# Substitutions in a nanobody against a bacterial nucleotidyl transferase domain

The target is a bacterial polymerase nucleotidyl transferase domain-containing protein.

Target sequence: MVDESIVTVVRQYLQTLVERGIPVRYGVIFGSQASGHPNTWSDIDLLVVSPRFDYERRREDVNLLWHIAARTDSRIEPIAVGQRQFEEDDSSAIIEIARREGQKIPLAD

Starting nanobody, numbered sequentially rather than by an antibody scheme: QVQLVESGGALVQPGGSLRLSCAASGFTPGFVKSRWYRQAPGKEREWVAGIIIIVNDIKYEDSVKGRFTISRDDARNTVYLQMNSLKPEDTAVYYCAKIYVDYRGERYKYWGQGTQVTVSS

The two are predicted to dock like this:
């Protein structure tokens, strides 16, 4: 179970991305925050899941993910993932780990 | 084919200075983030400083603020850590890590093998 303070900053990050024009469906926290022993300086490994990333992976969108991470919580290390890609891609170890061990973070409150 | 090489570690007296380098080779620049870590004997690796390169956002761990400074040379794919006013507690192996994100959004993390810094009292 991911620490609630981490979930809070991730939700804020995802909401900011939506405000900036990325149609985010949800995030997936994985890695040490989800399944390991995080310490104070552990990264927040995060899939940013959007249907846009199934069709178009613009460098500007990737740069924006990292710009907003720096302004929200610099531990956030985002990966752009398509929604169909997250549901169906079995060729990426990171995506398979995130499906199995990750915590999905919806935008809604 | 990406290779990170740290250099600049040495034995110095308290109050001394060192400059560490983290050079990357094997591809053109595209790193989004670079970090320095250190690990003292018998302790966990700890974060020291980092830069999010694309926005030039620099952060330092509290115990090194004001003494350590990150700088960069993008033409040489190198990030530096200037360490001033060194103390015995700064003794550690220093590691750099860099993050590259490709055109598909895939994230790659690279680590160097470390450079030893020893501050003897």
């Amino acid at each position: 179970m991911v620490d609630e303070s981490i979930v809070t900053v991730v939700r804020q990050y995802l909401q900011t991305l939506v405000e900036r024009g990325i149609p985010v469906r949800y995030g997936v926290i994985f890695g040490s925050q989800a399944s390991g022993h995080p310490n104070t300086w552990s990264d927040i490994d995060l899939l940013v899941v959007s249907p846009r990333f199934d069709y178009e992976r613009r460098r500007e969108d990737v740069n924006l993910l990292w710009h907003i991470a720096a302004r929200t919580d610099s531990r956030i290390e985002p990966i752009a993932v398509g929604q169909r890609q997250f549901e169906e891609d079995d060729s990426s170890a990171i995506i398979e780990i995130a499906r199995r061990e990750g915590q999905k973070i919806p935008l809604a409150d | 084919q990406v290779q990170l090489v740290e250099s600049g570690g040495a034995l110095v007296q308290p109050g001394g200075s060192l400059r560490l380098s983290c050079a990357a080779s094997g591809f053109t620049p595209g790193f989004v983030k670079s970090r320095w870590y250190r690990q003292a004997p018998g302790k966990e690796r700890e974060w020291v400083a980092g830069i999010i390169i694309i926005v030039n956002d620099i952060k330092y761990e509290d115990s090194v603020k004001g003494r350590f400074t990150i700088s960069r040379d993008d033409a040489r794919n190198t990030v530096y850590l200037q360490m001033n006013s060194l103390k015995p507690e700064d003794t550690a192996v220093y590691y750099c890590a860099k993050i590259y994100v490709d055109y598909r959004g895939e994230r790659y993390k690279y680590w160097g093998q470390g450079t030893q810094v020893t501050v003897s009292s």

Every structure and binding effect described here comes from computation, not from measurement.

## Design 1: I54T

The binder's Ile54, in CDR2, rests against the target's helical residues Asn63, Trp66 and His67. Is I54T favourable or unfavourable for binding?

Result: Unfavourable, by prediction. No reliable binding pose emerges. The smaller, more polar threonine probably covers this helix less well. The starting nanobody remains the parent sequence.

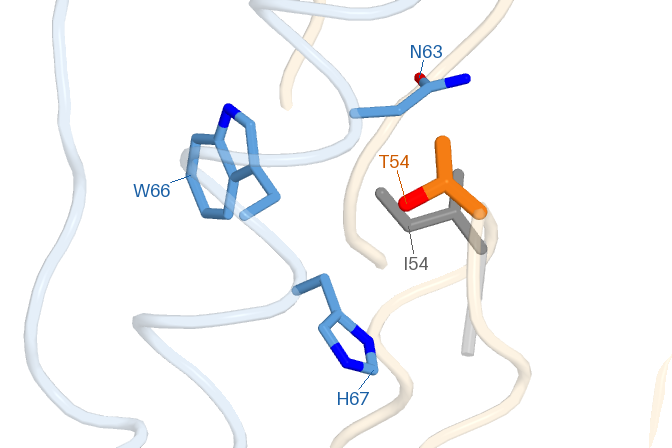
I54T beside target Asn63, Trp66 and His67, with the old side chain grey, the new one orange and target residues blue. Each close-up shows one of several predicted models, with close polar atoms joined by dashes; some don't hold up in repeat predictions, and the text doesn't count them.

## Design 2: V32W/K109N

The binder's Val32 (CDR1) touches target Trp66, and its Lys109 (CDR3) forms salt bridges with target Asp43 and Glu77. What happens to binding with V32W/K109N?

Result: Predicted binding weakens, and the pair is dropped. The pose is uncertain, so crowding by tryptophan and loss of the positive charge are both possible causes.

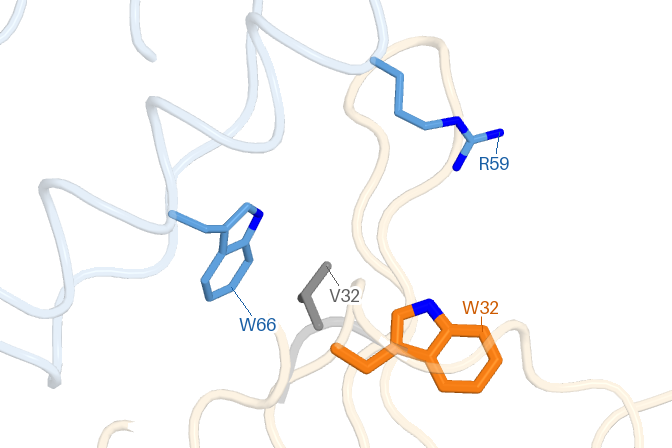
V32W with target Arg59 and Trp66.

## Design 3: K33A

In CDR1, the binder's Lys33 lies against target Trp66, hydrogen-bonds to the Ser74 backbone and pairs with Glu77. Does K33A hurt or help?

Result: It helps predicted binding and enters the parent sequence. Ala33 keeps only the Trp66 contact. Binder Tyr37 gains a hydrogen bond to target Asp43, while binder Arg35 leaves Asp43 and now engages Ser74 and Glu77. Binder Ile54 and Val101 lose touch with Trp66. Removing lysine may relieve crowding between positive side chains, letting arginine take over its partners.

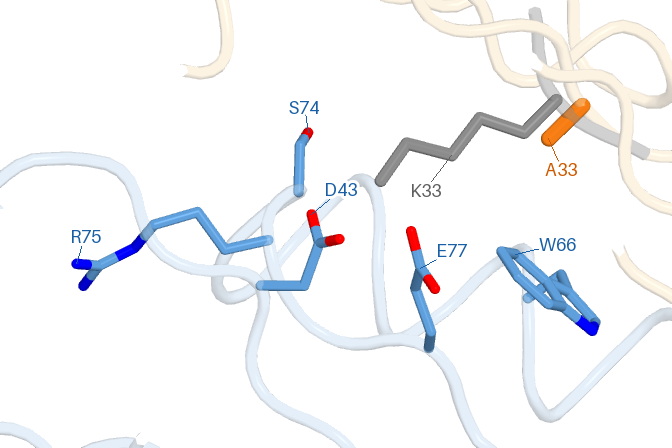
K33A among target Asp43, Trp66, Ser74, Arg75 and Glu77.

## Design 4: I99R

The binder's Ile99, in CDR3, sits against target Trp66 and Glu77. Is binding enhanced by I99R?

Result: No, it is predicted to diminish, so isoleucine stays. Arg99 keeps both contacts and adds salt bridges to target Asp43 and Glu77, while binder Lys109 gains one to target Asp45. These gains do not explain the outcome; perhaps burying another positive charge costs more than it returns.

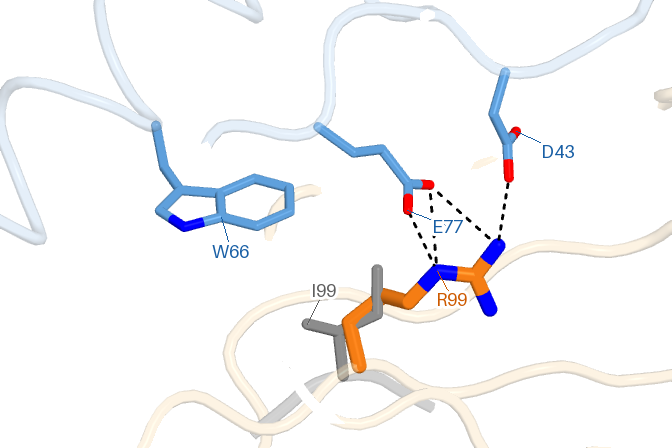
I99R with target Asp43, Trp66 and Glu77.

## Design 5: I54R

In the parent sequence, Ile54 now touches only target Asn63. Would you call I54R favourable or unfavourable?

Result: Unfavourable in the model, and it is not kept. Arg54 finds no stable partner on the target. A flexible, charged side chain plausibly turns toward water, giving up isoleucine's packing.

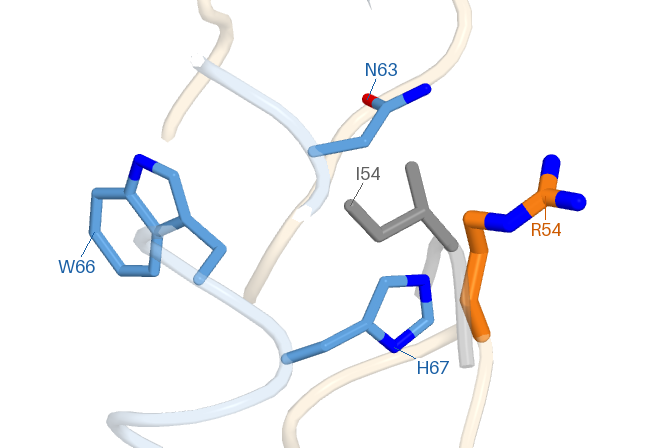
I54R near target Asn63, Trp66 and His67.

## Design 6: D57F/K109R

The binder's Asp57 (CDR2) contacts target Ala70 and hydrogen-bonds to Ser74, while its Lys109 pairs with target Asp43 and Glu77. What does D57F/K109R do to binding?

Result: Binding is expected to weaken, and the parent sequence stands. The nanobody cannot be placed with confidence. Phenylalanine cannot make aspartate's hydrogen bond, and arginine is bulkier than lysine; either could matter.

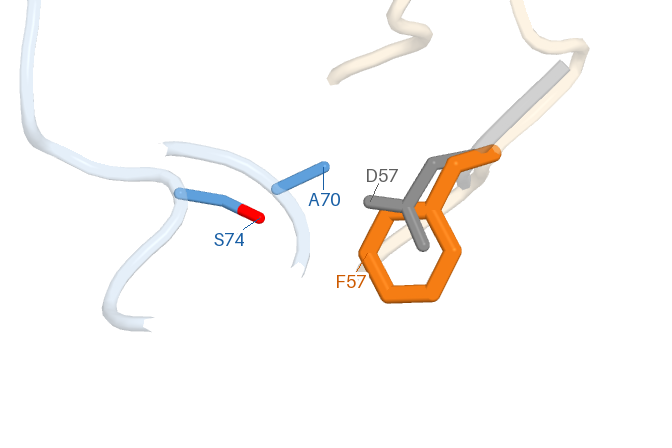
D57F laid onto the earlier design's pose, with target Ala70 and Ser74.

## Design 7: R35D

The binder's Arg35, in CDR1, hydrogen-bonds to the backbone of target Ser74 and forms a salt bridge with Glu77. Will R35D hurt or help?

Result: It hurts predicted binding badly and is discarded. No dependable pose is found. Aspartate is probably too short to replace arginine, and its charge would repel Glu77.

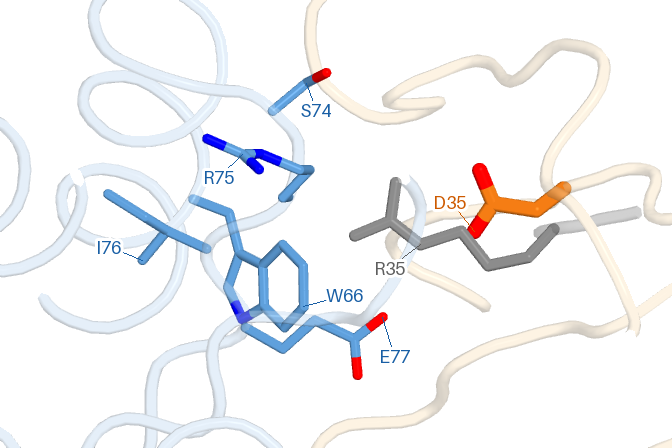
R35D with target Trp66, Ser74, Arg75, Ile76 and Glu77.

## Design 8: V32Y

The binder's Val32 has target Trp66 as its only partner. Does V32Y enhance binding?

Result: Yes, modelled binding is enhanced, and V32Y joins the parent sequence. Tyr32 spreads across target Val62, Asn63 and Trp66 and hydrogen-bonds to Asn63. A ring tipped with a hydroxyl seems well matched to this partly hydrophobic, partly polar helix face.

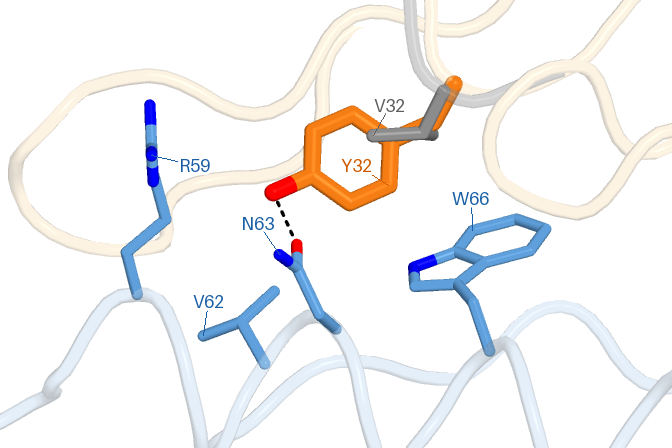
V32Y beside target Arg59, Val62, Asn63 and Trp66.

## Design 9: Y32N/R107L

The binder's Tyr32 covers that helix face. Its Arg107, in CDR3, pairs with target Asp45 and Glu77, hydrogen-bonds to the Glu77 backbone and touches Ile79. Is Y32N/R107L favourable or unfavourable?

Result: Strongly unfavourable, as computed, so neither substitution is kept. The pose is unresolved. Losing the ring, the salt bridges or both could be responsible.

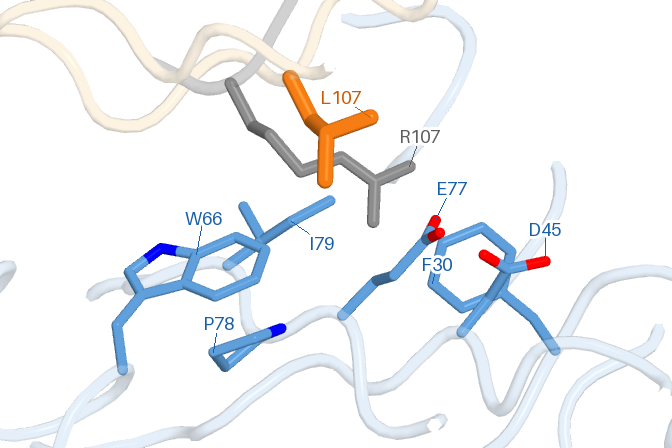
R107L among target Phe30, Asp45, Trp66, Glu77, Pro78 and Ile79.

## Design 10: E106D/R107F

In CDR3, the binder's Glu106 only grazes target Gln85, while its Arg107 engages target Asp45, Glu77 and Ile79. What happens if we go with E106D/R107F?

Result: Predicted binding improves, and both substitutions enter the parent sequence. Asp106 forms a salt bridge with target Arg57. Phe107 keeps only the Ile79 contact, and binder Arg45 loses a backbone hydrogen bond to target Asn39. The new charge pair and aromatic packing may outweigh these losses, though their shares cannot be separated.

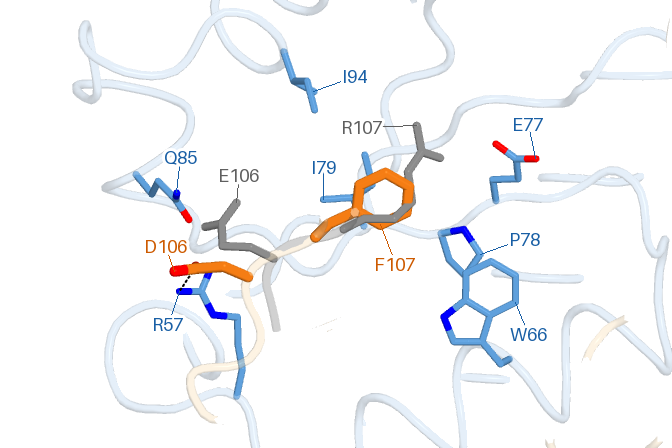
E106D/R107F with target residues including Arg57, Glu77, Ile79 and Gln85.

## Design 11: A33Y

The binder's Ala33 sits against target Trp66. Does A33Y hurt or help binding?

Result: It hurts greatly in the prediction, so alanine stays. With no trustworthy pose to inspect, the likeliest reason is that a ring does not fit beside Trp66 at this position.

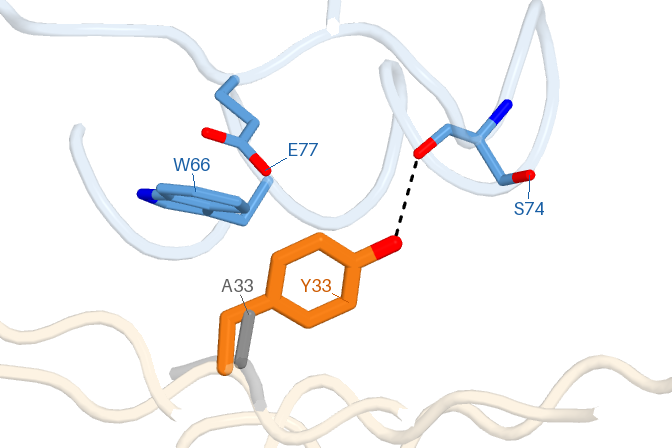
A33Y with target Trp66, Ser74 and Glu77.

## Design 12: A33K/F107L

The binder's Ala33 and Phe107 touch target Trp66 and Ile79, respectively. Is binding enhanced by A33K/F107L?

Result: No, computed binding is sharply diminished, and the pair is dropped. Lys33 regains target Ser74 and Glu77, and Leu107 touches Trp66, Glu77 and Ile79. However, binder Arg35 loses its bond to Ser74, and binder Tyr37 leaves target Asp43. Lysine may disrupt this network, consistent with design 3, but losing the ring could also count.

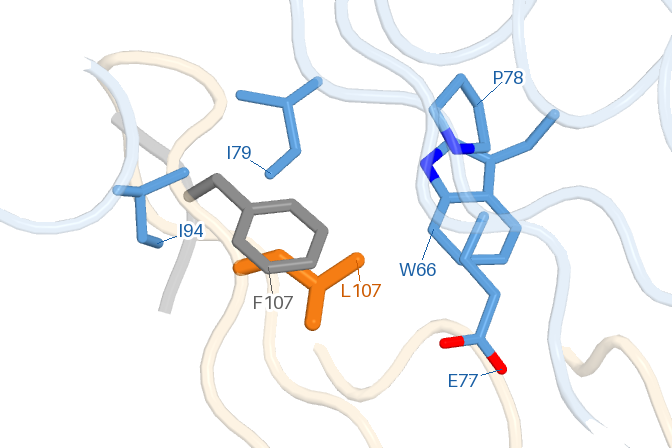
F107L among target Trp66, Glu77, Pro78, Ile79 and Ile94.

## Design 13: I54E

The binder's Ile54 still leans on target Asn63. Is I54E favourable or unfavourable?

Result: Unfavourable for predicted binding, and it is set aside. Glu54 forms a salt bridge with target Arg59, but the pose shifts. Binder Tyr32 and Tyr37 lose hydrogen bonds to target Arg59 and Asp43, respectively, and binder Ala33 leaves target Trp66. New framework contacts with target Thr40 and Trp41 apparently do not compensate.

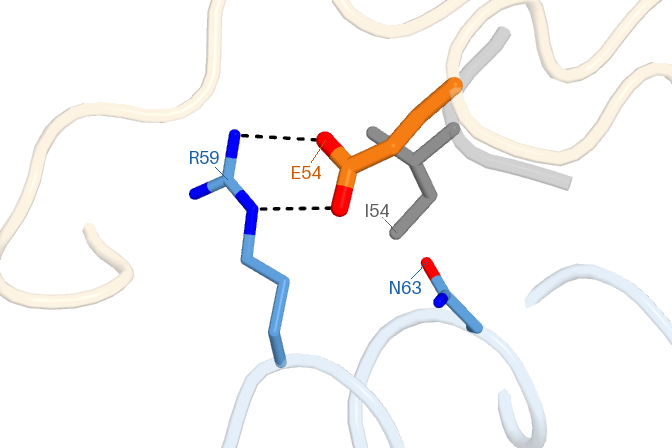
I54E with target Arg59 and Asn63, the old binder laid onto the new pose.

## Design 14: Y32N/A33E

In the parent sequence, Tyr32 covers target Arg59, Val62, Asn63 and Trp66, hydrogen-bonding to Arg59 and Asn63. Binder Ala33 also meets Trp66. How does binding respond to Y32N/A33E?

Result: It is predicted to get much weaker, and the parent sequence stands. No convincing pose appears. Asparagine probably covers less of the helix, and glutamate may be repelled by target Glu77.

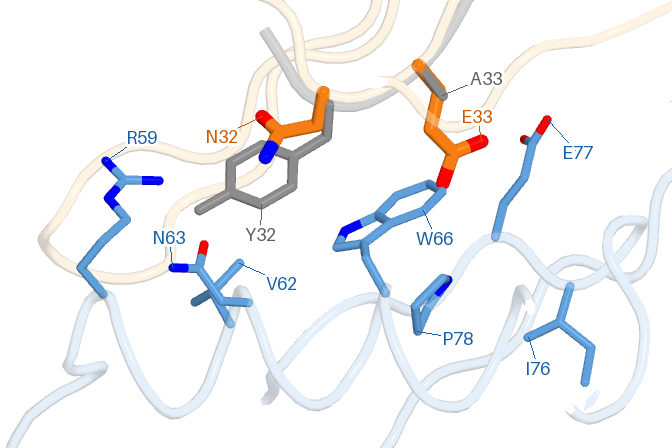
Y32N/A33E laid onto the earlier design's pose, with target residues including Arg59, Asn63, Trp66 and Glu77.

## Design 15: Y32G/I99L

The binder's Tyr32 lies along the target helix, and its Ile99 contacts target Trp66 and Glu77. Does Y32G/I99L hurt or help?

Result: It hurts modelled binding severely and is not kept. The binder's placement is uncertain. Glycine removes the side chain and may loosen CDR1, although leucine's different branching could contribute.

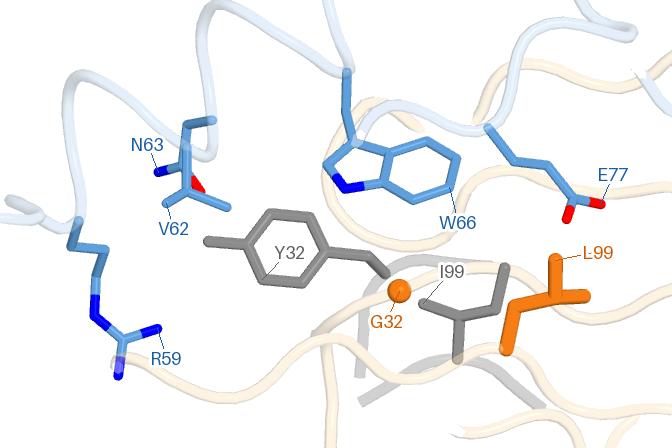
Y32G/I99L with target Arg59, Val62, Asn63, Trp66 and Glu77.

## Design 16: R104S

The binder's Arg104, in CDR3, makes a backbone hydrogen bond to target Arg57. Does R104S enhance binding?

Result: No, predicted binding is essentially unaltered, and the parent sequence keeps arginine. Ser104 makes the same backbone bond, which suggests that the side chain matters little here.

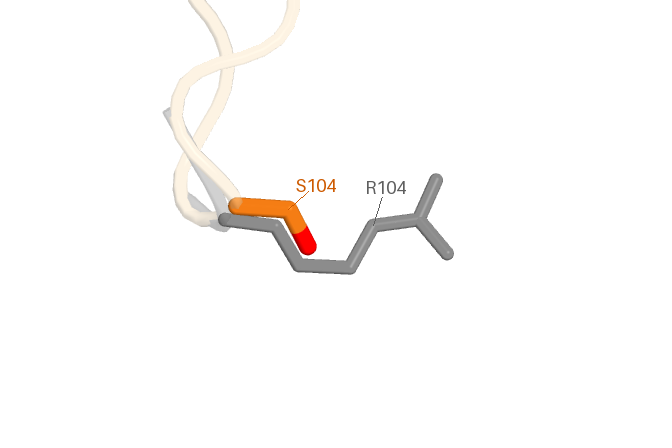
R104S, with no target residue near enough to draw.

## Design 17: Y32W/V101Q

The binder's Tyr32 hydrogen-bonds to target Arg59 and Asn63 as it covers the helix. Its Val101 (CDR3) touches target Val62 and makes a backbone hydrogen bond to Arg59. Is Y32W/V101Q favourable or unfavourable?

Result: Very unfavourable, by prediction, so both are dropped. Trp32 retains only Val62, and Gln101 bonds to the backbone of target Ala80. The pose shifts, and CDR2 loses packing against target Ala69, Ala70 and Ser74. Either larger side chain might displace the binder.

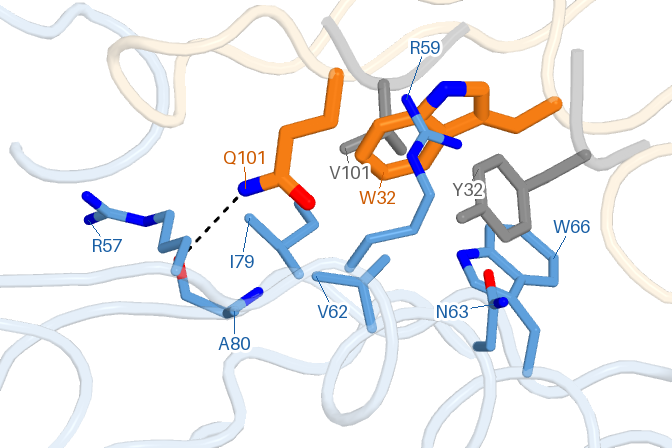
Y32W/V101Q with target residues including Arg59, Val62, Asn63, Trp66 and Ala80.

## Design 18: D106E/F107V

The binder's Asp106 pairs with target Arg57, and its Phe107 rests on target Ile79. What happens to binding with D106E/F107V?

Result: Computed binding gets much weaker, and the parent sequence is unchanged. Both new residues keep those partners, so the contacts explain little, although binder Ile52 loses target Ala69. Valine may fill less space than the ring, but its effect is not isolated.

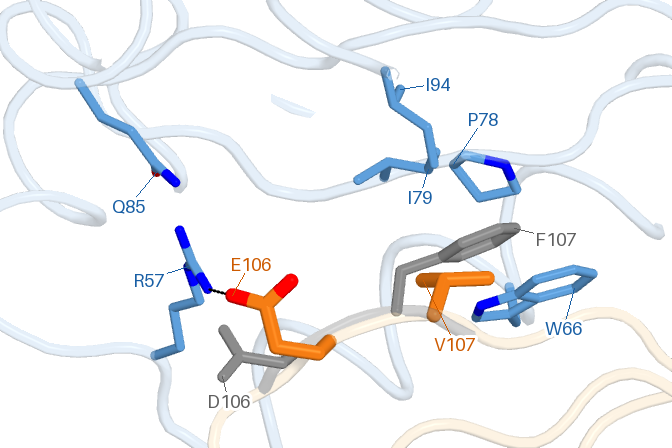
D106E/F107V with target residues including Arg57, Trp66, Ile79 and Ile94.

## The resulting nanobody

The best design overall comes from design 10 and carries V32Y/K33A/E106D/R107F. It is predicted to bind far better than the starting nanobody, with a confidently modelled interface.

Final sequence: QVQLVESGGALVQPGGSLRLSCAASGFTPGFYASRWYRQAPGKEREWVAGIIIIVNDIKYEDSVKGRFTISRDDARNTVYLQMNSLKPEDTAVYYCAKIYVDYRGDFYKYWGQGTQVTVSS

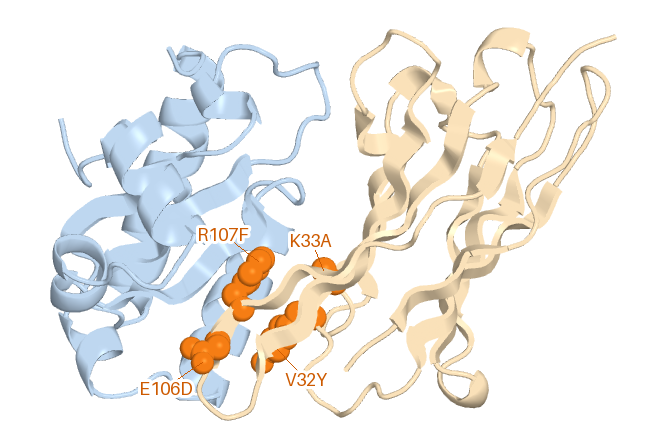
The final complex, with the target pale blue, the binder pale orange and side chains that differ from the start as orange spheres.

## What does this target want from a binder?

The predictions favour close packing along the target helix around Trp66. On the binder, that means tyrosine at 32, a small residue at 33 and hydrophobic side chains at 52, 54, 55, 99 and 101.

Around this core, they favour binder Arg35, Tyr37 and Lys109 facing the target's acidic Asp43 and Glu77, and binder Asp106 together with Phe107 facing target Arg57 and Ile79. Binder Asp57 bonds to target Ser74, and the untested framework residues Trp47 and Glu61 meet target Trp41. Binder position 104 uses its backbone and tolerates serine.

The predictions argue against bulk at binder position 33, an acid at 35, polar or charged residues at 54 and arginine at 99. Every design that replaces binder Tyr32 or Phe107 also fares far worse, though always alongside a second substitution. Overall, they favour a snug fit over extra salt bridges that disturb neighbouring contacts.